Interviewer: How does a small helical protein cover a patch of exposed aromatic rings while accommodating the acidic and basic side chains around it? That is the problem at this site on the symmetrical bis(5'-nucleosyl)-tetraphosphatase of Isachenkonia alkalipeptolytica.

The target sequence is: MIERIKSRLKKRQPYGRYQHTLGVVKAACDLAEHYGISVDKARLAALLHDYAKDLTEHELKKYIEVHKLEVDQSLYETYELLHGVVGAHMAKTEFGIHDEEILQAIRYHTTGRLHMEPLEKIIYLSDFIEENRNYPGVEALRKLAYEDLDKGLLQGFNNTIRFLLATDKVIHCNTVKARNQRLKDLAKK

The starting minibinder, of 64 residues, is: MEEVYFLLAMFARIGSDNDEGMLRYLMRNAEKARELRESLKASGEKLEPAAQKMLERFERRARQ

Computed backbone of the complex, before any changes:
Amino acid sequence: MIERIKSRLKKRQPYGRYQHTLGVVKAACDLAEHYGISVDKARLAALLHDYAKDLTEHELKKYIEVHKLEVDQSLYETYELLHGVVGAHMAKTEFGIHDEEILQAIRYHTTGRLHMEPLEKIIYLSDFIEENRNYPGVEALRKLAYEDLDKGLLQGFNNTIRFLLATDKVIHCNTVKARNQRLKDLAKK
Amino acid sequence: MEEVYFLLAMFARIGSDNDEGMLRYLMRNAEKARELRESLKASGEKLEPAAQKMLERFERRARQ
């Protein structure tokens, strides 16, 4: 299965996206091992997290309509976030992946959500810290990720919100809720 | 320059190819965007493909 997925990704993804995907796989597997979470599930979720990333707005919306996927209006209107929902459905239909932990980690890697499972936290954060990232602050974020998943996630959500504010974009309610839950959970520690 | 780099990295993760918001940000911050381009040229470093395309789009728009 893994080799079939990799073969499909090489044909679908531009070289740079494929290299990013492999970086996320390594980061997710390393974090999963560190925190005692299934490495095999982390590998699958990471491989497929951006499977639908290169689809156009028209293609994403048509896929949602044809397959009658449940998508709230705010997400539907923010097409840059739709590849999580679409990619999760494609993982099920193209590769026979029915594990809800894996599917939810793909689905919510774009926004986060309330009550994130550990695998969801790992996949979201791995996307920010994979080895090909070189932006200022990434090393500090990598250290936080291994110290505490919630500390890493809080910074990851803050990074996302910073970008959305700077570029005049909609902030999905799930991102706000997920960020605030991390803040509250860390305050209880 | 560091803020522009950071935001282009986030753009590569979150943004879209036709992201007018990111382009407007770069135009508002053109001097820092040019500094980043010169720094990348000097070092030979390349951004992720989506971020690189966005920086190139900024350059084309800024020359008009």
């Amino acid at each position: 299965m893994i080799e079939r997925i990799k073969s499909r990704l090489k044909k679908r993804q531009p070289y740079g996206r494929y290299q990013h995907t492999l970086g996320v796989v390594k980061a997710a597997c390393d974090l999963a091992e560190h925190y005692g979470i299934s490495v095999d599930k982390a590998r699958l979720a990471a491989l497929l997290h951006d499977y639908a990333k290169d689809l156009t707005e028209h293609e994403l919306k048509k896929y949602i309509e044809v397959h009658k996927l449940e998508v709230d209006q705010s997400l539907y209107e923010t097409y840059e976030l739709l590849h999580g929902v679409v990619g999760a459905h494609m993982a099920k239909t193209e590769f026979g992946i029915h594990d809800e932990e894996i599917l939810q980690a793909i689905r919510y890697h774009t926004t986060g959500r309330l009550h994130m499972e550990p695998l969801e936290k790992i996949i979201y954060l791995s996307d920010f810290i994979e080895e090909n990232r070189n932006y200022p602050g990434v090393e500090a974020l990598r250290k936080l990720a291994y110290e505490d998943l919630d500390k890493g996630l809080l910074q990851g959500f803050n990074n996302t919100i910073r970008f959305l504010l700077a570029t005049d974009k909609v902030i999905h309610c799930n991102t706000v809720k997920a960020r605030n839950q991390r803040l509250k959970d860390l305050a209880k520690k | 320059m560091e803020e522009v780099y950071f935001l282009l990295a986030m753009f590569a993760r979150i943004g879209s190819d036709n992201d007018e918001g990111m382009l407007r940000y770069l135009m508002r911050n053109a001097e820092k965007a040019r500094e980043l381009r010169e720094s990348l040229k000097a070092s030979g470093e390349k951004l992720e493909p989506a971020a690189q395309k966005m920086l190139e789009r900024f350059e084309r728009r800024a020359r008009q």

Designer: All structures and outcomes here are computed, with no experimental support. Each step makes one or more swaps in the binder and is compared with the reference, the best design so far.

Interviewer: If we swap in A12→L/G21→S, does the binder hold on any differently?

Designer: Yes, it is predicted to lose hold. In helix 1, L12 gains a backbone hydrogen bond to target K53, and in helix 2, S21 settles against target T167 and K169. However, binder S16 and M22 lose their packing on target E80 and T167, respectively, which may outweigh the gains.

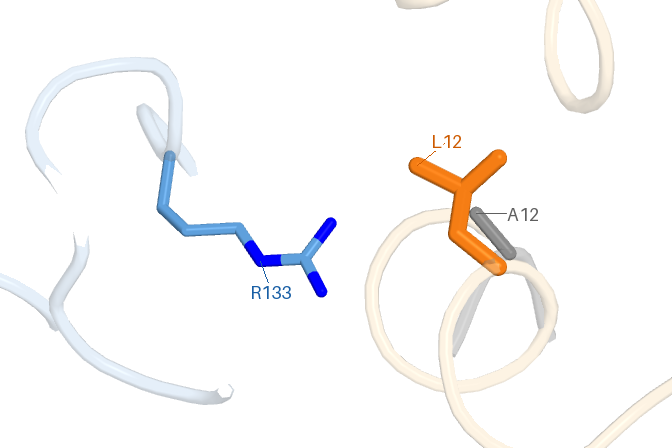
A12→L near target R133, with the old side chain gray, the new one orange and the target blue. Here and below, any dashes link polar atoms that lie close in one sampled model; only those that persist from model to model count as bonds in the text.

Interviewer: Does L7→V, in helix 1, strengthen binding?

Designer: No, predicted binding stays about the same, so L7 remains. The shorter valine keeps target F163 but no longer reaches A166, and binder F6 slips off target Y135. Those losses seem tolerable.

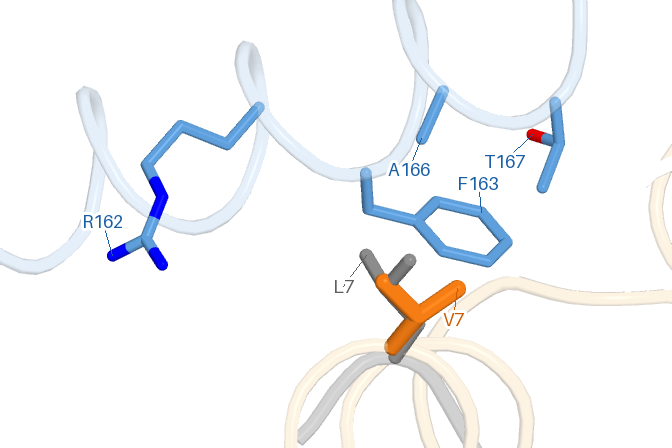
L7→V with target R162, F163, A166 and T167.

Interviewer: Compare Y25→I, in helix 2, with the reference: which binds more tightly?

Designer: The reference, by a large predicted margin. Isoleucine keeps tyrosine's contact with target A166 and adds T167, while binder R24 gains a salt bridge to target D168. These contacts don't explain the drop.

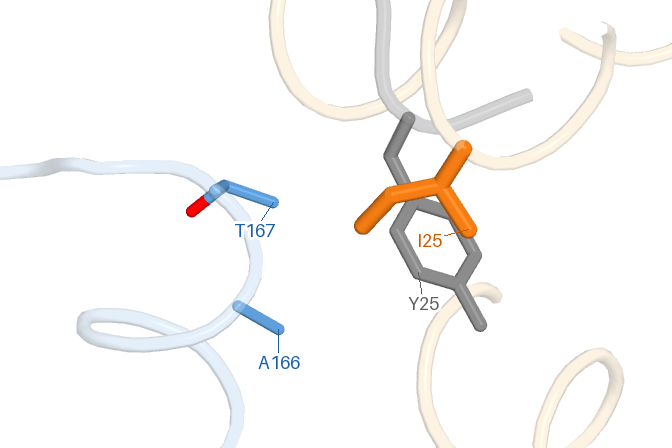
Y25→I beside target A166 and T167.

Interviewer: Would you expect D19→P to help the binder engage?

Designer: No, I'd expect it to hinder engagement. This loop aspartate pairs with target K169, whereas proline finds no lasting partner. Binder I14 and D17 gain contacts, but M10 and R13 lose some, so proline's rigidity may also unsettle helix 1.

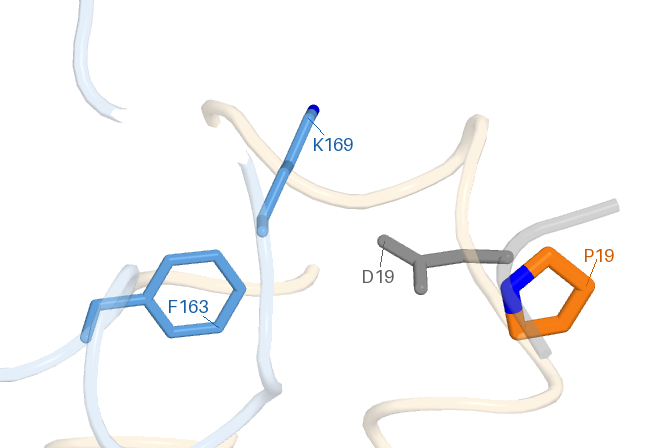
D19→P with target F163 and K169.

Interviewer: With E3→Q/M10→Y in helix 1, does the hold change?

Designer: Yes, the modelled hold is far weaker. Neutral Q3 gives up the salt bridge to target R162. Y10 adds a hydrogen bond to target T160, but binder E2 and Y5 lose packing along the target's N134–P136 loop. The bulkier ring may displace the helix, though neither swap is tested alone.

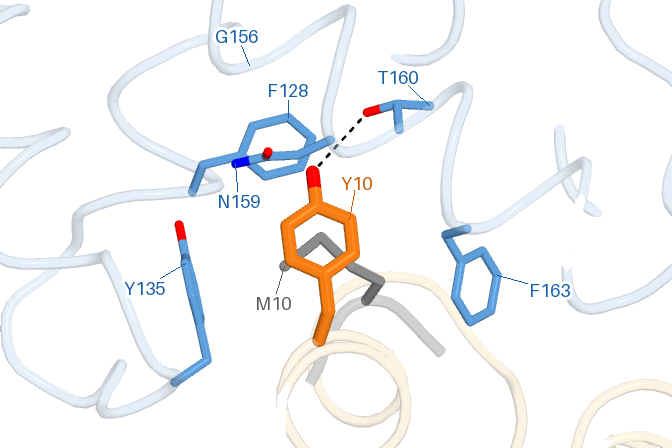
M10→Y among target F128, Y135, N159, T160 and F163.

Interviewer: Does R24→T/E48→K make binding stronger?

Designer: No, predicted binding gets much weaker. In helix 2, R24 only grazes target D168, and threonine makes no steady contact. Loop residue 48 trades its salt bridge with target R133 for one with E130. R133 may be the more valuable partner, but the paired swaps leave that open.

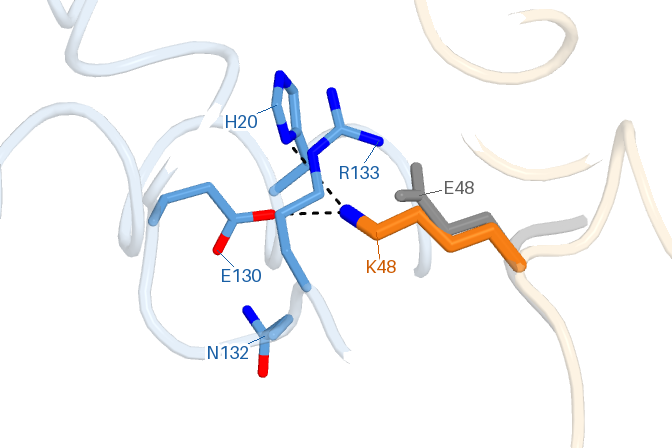
E48→K with target H20, E130, N132 and R133.

Interviewer: Which binds more tightly, F11→Y/S16→G or the reference?

Designer: Neither; they look equivalent in the prediction, and the reference stays. Either ring at position 11 in helix 1 rests on target F163. Glycine removes the binder loop's hydrogen bond to target Y79, suggesting that bond is dispensable.

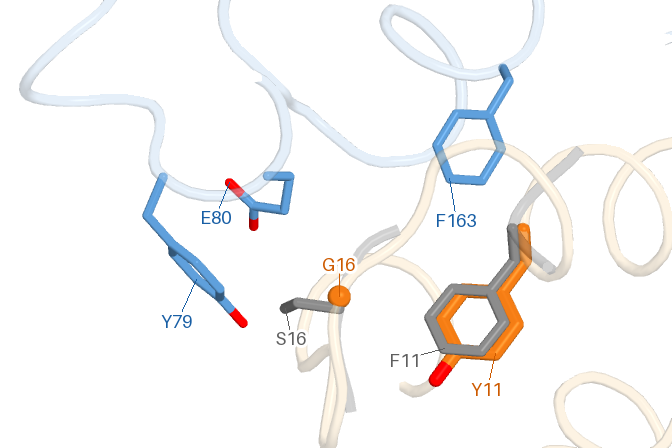
F11→Y/S16→G with target Y79, E80 and F163.

Interviewer: Should S16→Q/M22→Y help engagement?

Designer: No, it is predicted to hinder it severely. Q16 hydrogen-bonds to target E80 instead of Y79, and Y22 in helix 2 meets target T167 as methionine does. Both side chains grow, but the contacts reveal no clear cause.

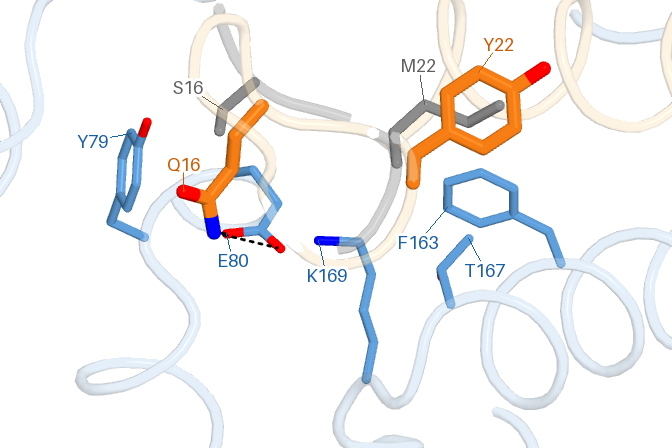
S16→Q/M22→Y with target Y79, E80, F163, T167 and K169.

Interviewer: If we swap in I14→E, in helix 1, is the hold any different?

Designer: Not really; the computed hold is as before, and I14 stays. Glutamate loses target T160 but still lies against F163, perhaps through its methylene groups. Binder R13 also loses its hydrogen bond to the backbone of target H109, at little apparent cost.

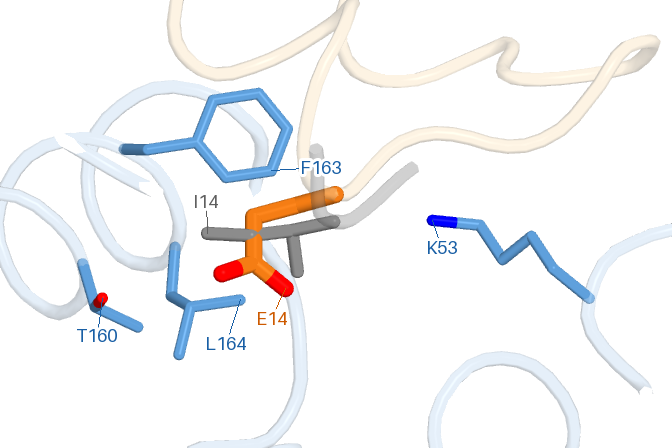
I14→E with target K53, T160, F163 and L164.

Interviewer: Does F11→N strengthen binding?

Designer: Yes, it strengthens predicted binding and joins the reference. The small, polar asparagine still touches target F163, so a ring seems unnecessary here. Elsewhere, binder D19 approaches the like-charged target E80, and binder S16 stops packing against it. Neither change explains the gain.

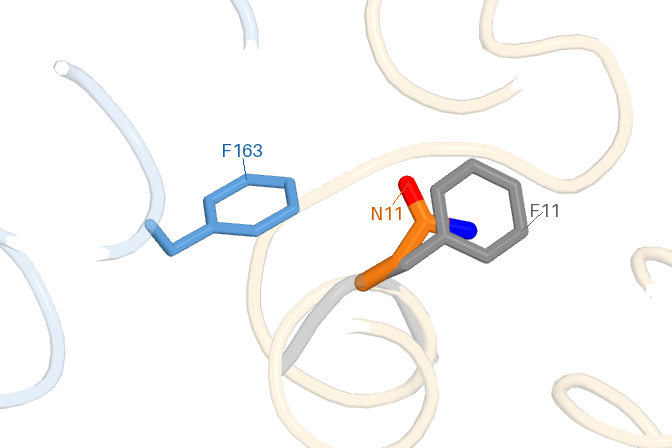
F11→N beside target F163.

Interviewer: Compare F6→M, in helix 1, with this new reference: which is tighter?

Designer: The reference is predicted to be. F6 spans target Y135, N159 and R162, while methionine keeps only N159. A flexible chain probably cannot replace a flat ring between a tyrosine and an arginine.

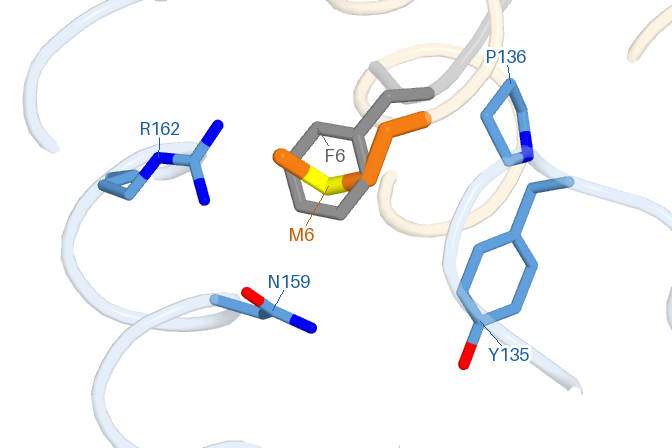
F6→M with target Y135, P136, N159 and R162.

Interviewer: Would you expect I14→M to help?

Designer: No, modelled engagement seems unaffected, so it isn't kept. Methionine covers target T160 and F163 just as isoleucine does, although binder M10 loses target N159 and binder R13 again loses target H109.

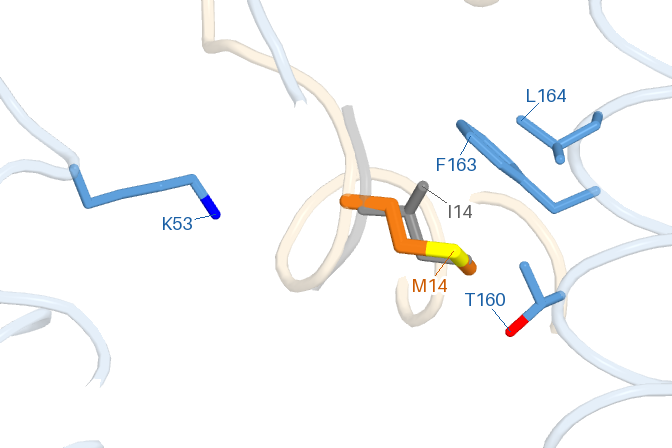
I14→M with target K53, T160, F163 and L164.

Interviewer: Does the binder hold on differently with Y5→W/I14→L, both in helix 1?

Designer: Yes, it is predicted to hold on better, and both swaps carry forward. W5 keeps tyrosine's packing along target N134–P136 and its hydrogen bond to the N134 backbone, while L14 keeps target T160 and F163. Binder A9 and K46 gain backbone hydrogen bonds to target R133 and N134, and binder R13 leaves target H109 and F128 for H20. The broader indole may seat the binder better against that loop, but the credit belongs to the pair.

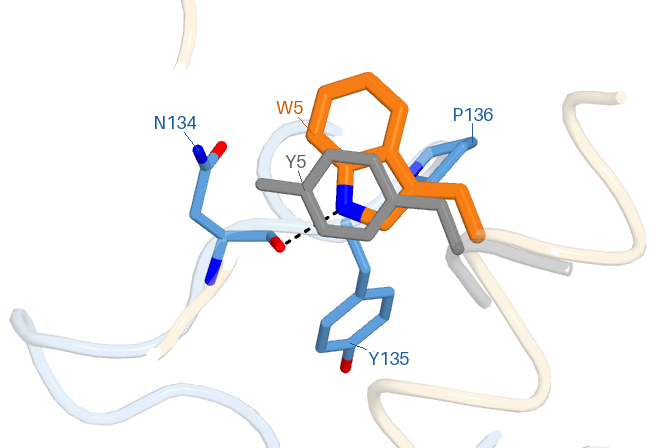
Y5→W with target N134, Y135 and P136.

Interviewer: Is binding any stronger with K46→E?

Designer: No, predicted binding is about the same, and K46 stays. This loop residue bonds to target N134 through its backbone, which is probably why reversing the side chain's charge matters little.

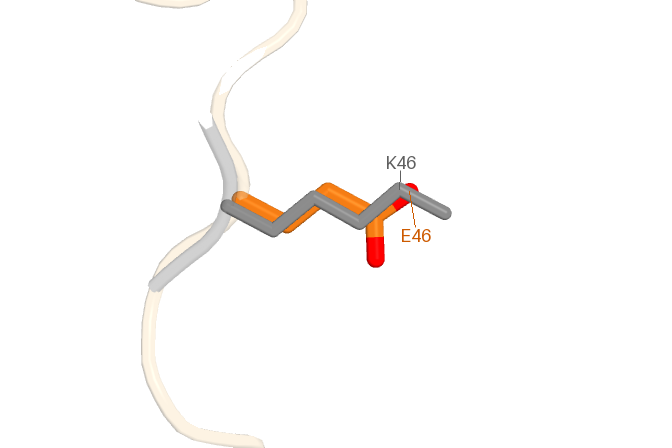
K46→E, with no target residue close enough to be drawn.

Interviewer: Between F6→L and the reference, which binds more tightly?

Designer: The reference, according to the prediction. Leucine keeps target Y135 and N159 but misses R162, and binder L7, A9 and R13 lose their contacts with target A166, R133 and H20, respectively. Hydrophobicity alone appears insufficient.

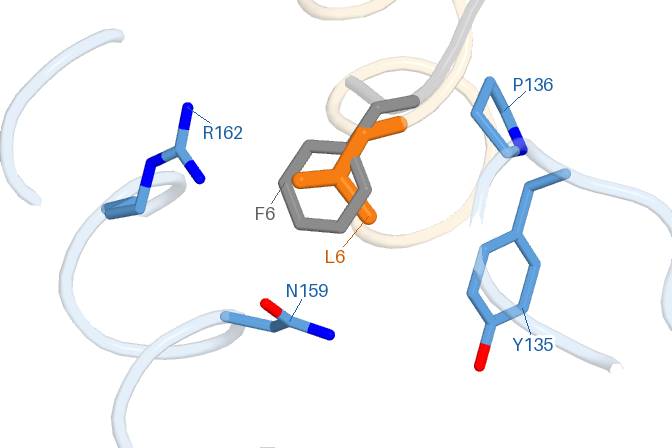
F6→L with target Y135, P136, N159 and R162.

Interviewer: Would E3→R/F6→A help the binder engage?

Designer: No, I'd expect it to hinder engagement greatly. Alanine merely brushes target Y135 and P136, and binder W5 and A9 lose their hydrogen bonds to that loop. E3 by now only skims target R162, and R3 has no stable partner. Losing the ring probably hurts, and positive charge near R162 may add to the cost.

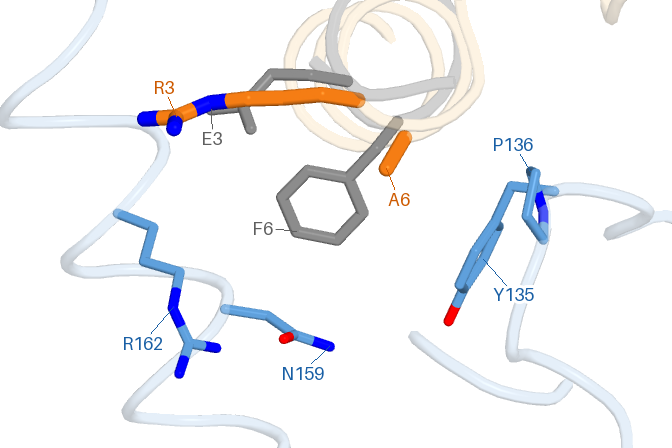
E3→R/F6→A with target Y135, P136, N159 and R162.

Interviewer: If we swap in E48→R, does the hold change?

Designer: Yes, the modelled hold weakens. Glutamate forms a salt bridge with target R133 and a hydrogen bond to the N134 backbone. Arginine makes neither and rests against target N132, while binder W5 and A9 lose their bonds to that loop. Together with the earlier lysine variant, this suggests an acid suits the position.

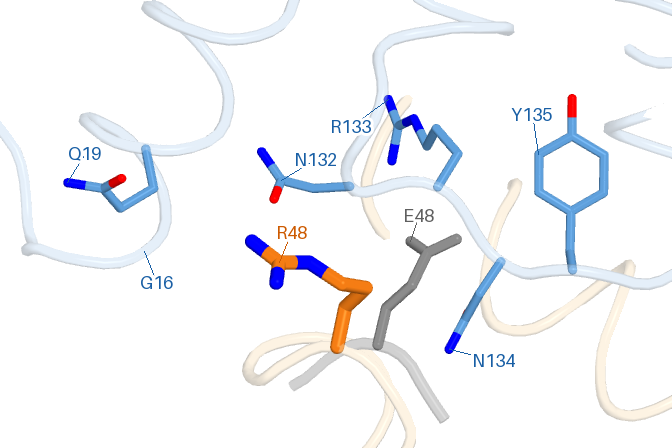
E48→R with target G16, Q19, N132, R133, N134 and Y135.

Interviewer: Does F6→S strengthen binding?

Designer: No, predicted binding gets weaker. Small, polar serine scarcely reaches target Y135 and P136 and loses N159 and R162, presumably leaving the ring's space unfilled.

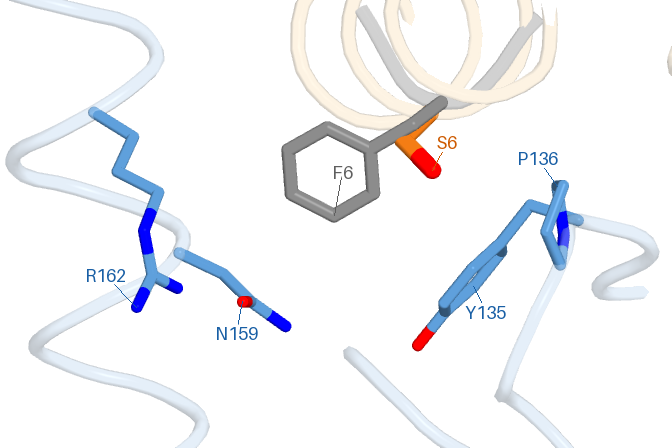
F6→S with target Y135, P136, N159 and R162.

Interviewer: Which design comes out best overall?

Designer: The one carrying Y5→W/F11→N/I14→L. It is predicted to bind far better than the start, with a confidently modelled interface.

Its sequence is: MEEVWFLLAMNARLGSDNDEGMLRYLMRNAEKARELRESLKASGEKLEPAAQKMLERFERRARQ

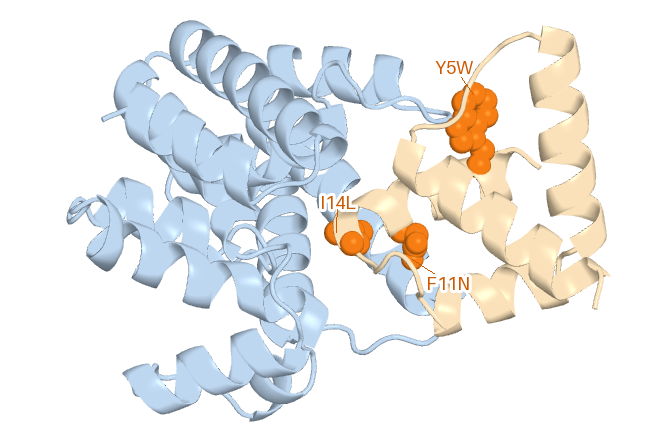
The final complex, with the target pale blue, the binder pale orange and side chains that differ from the start as orange spheres.

Interviewer: So what does this target want from a binder?

Designer: The predictions favor a helix that lays hydrophobic side chains across target Y135 and F163, with hydrogen bonds securing the target's R133–N134 stretch. On the binder, the clearest preference is phenylalanine at 6. Tryptophan at 5 and leucine at 14 are favored together, although 14 tolerates quite different side chains, and asparagine is preferred to a ring at 11. Acids at 19 and 48 suit target K169 and R133, and tyrosine outperforms isoleucine at 25.

They argue against removing the ring at 6, placing proline at 19 or putting positive charge at 48. Extra bulk at 10, 12, 16 and 22 also looks risky, though that evidence comes only from paired swaps.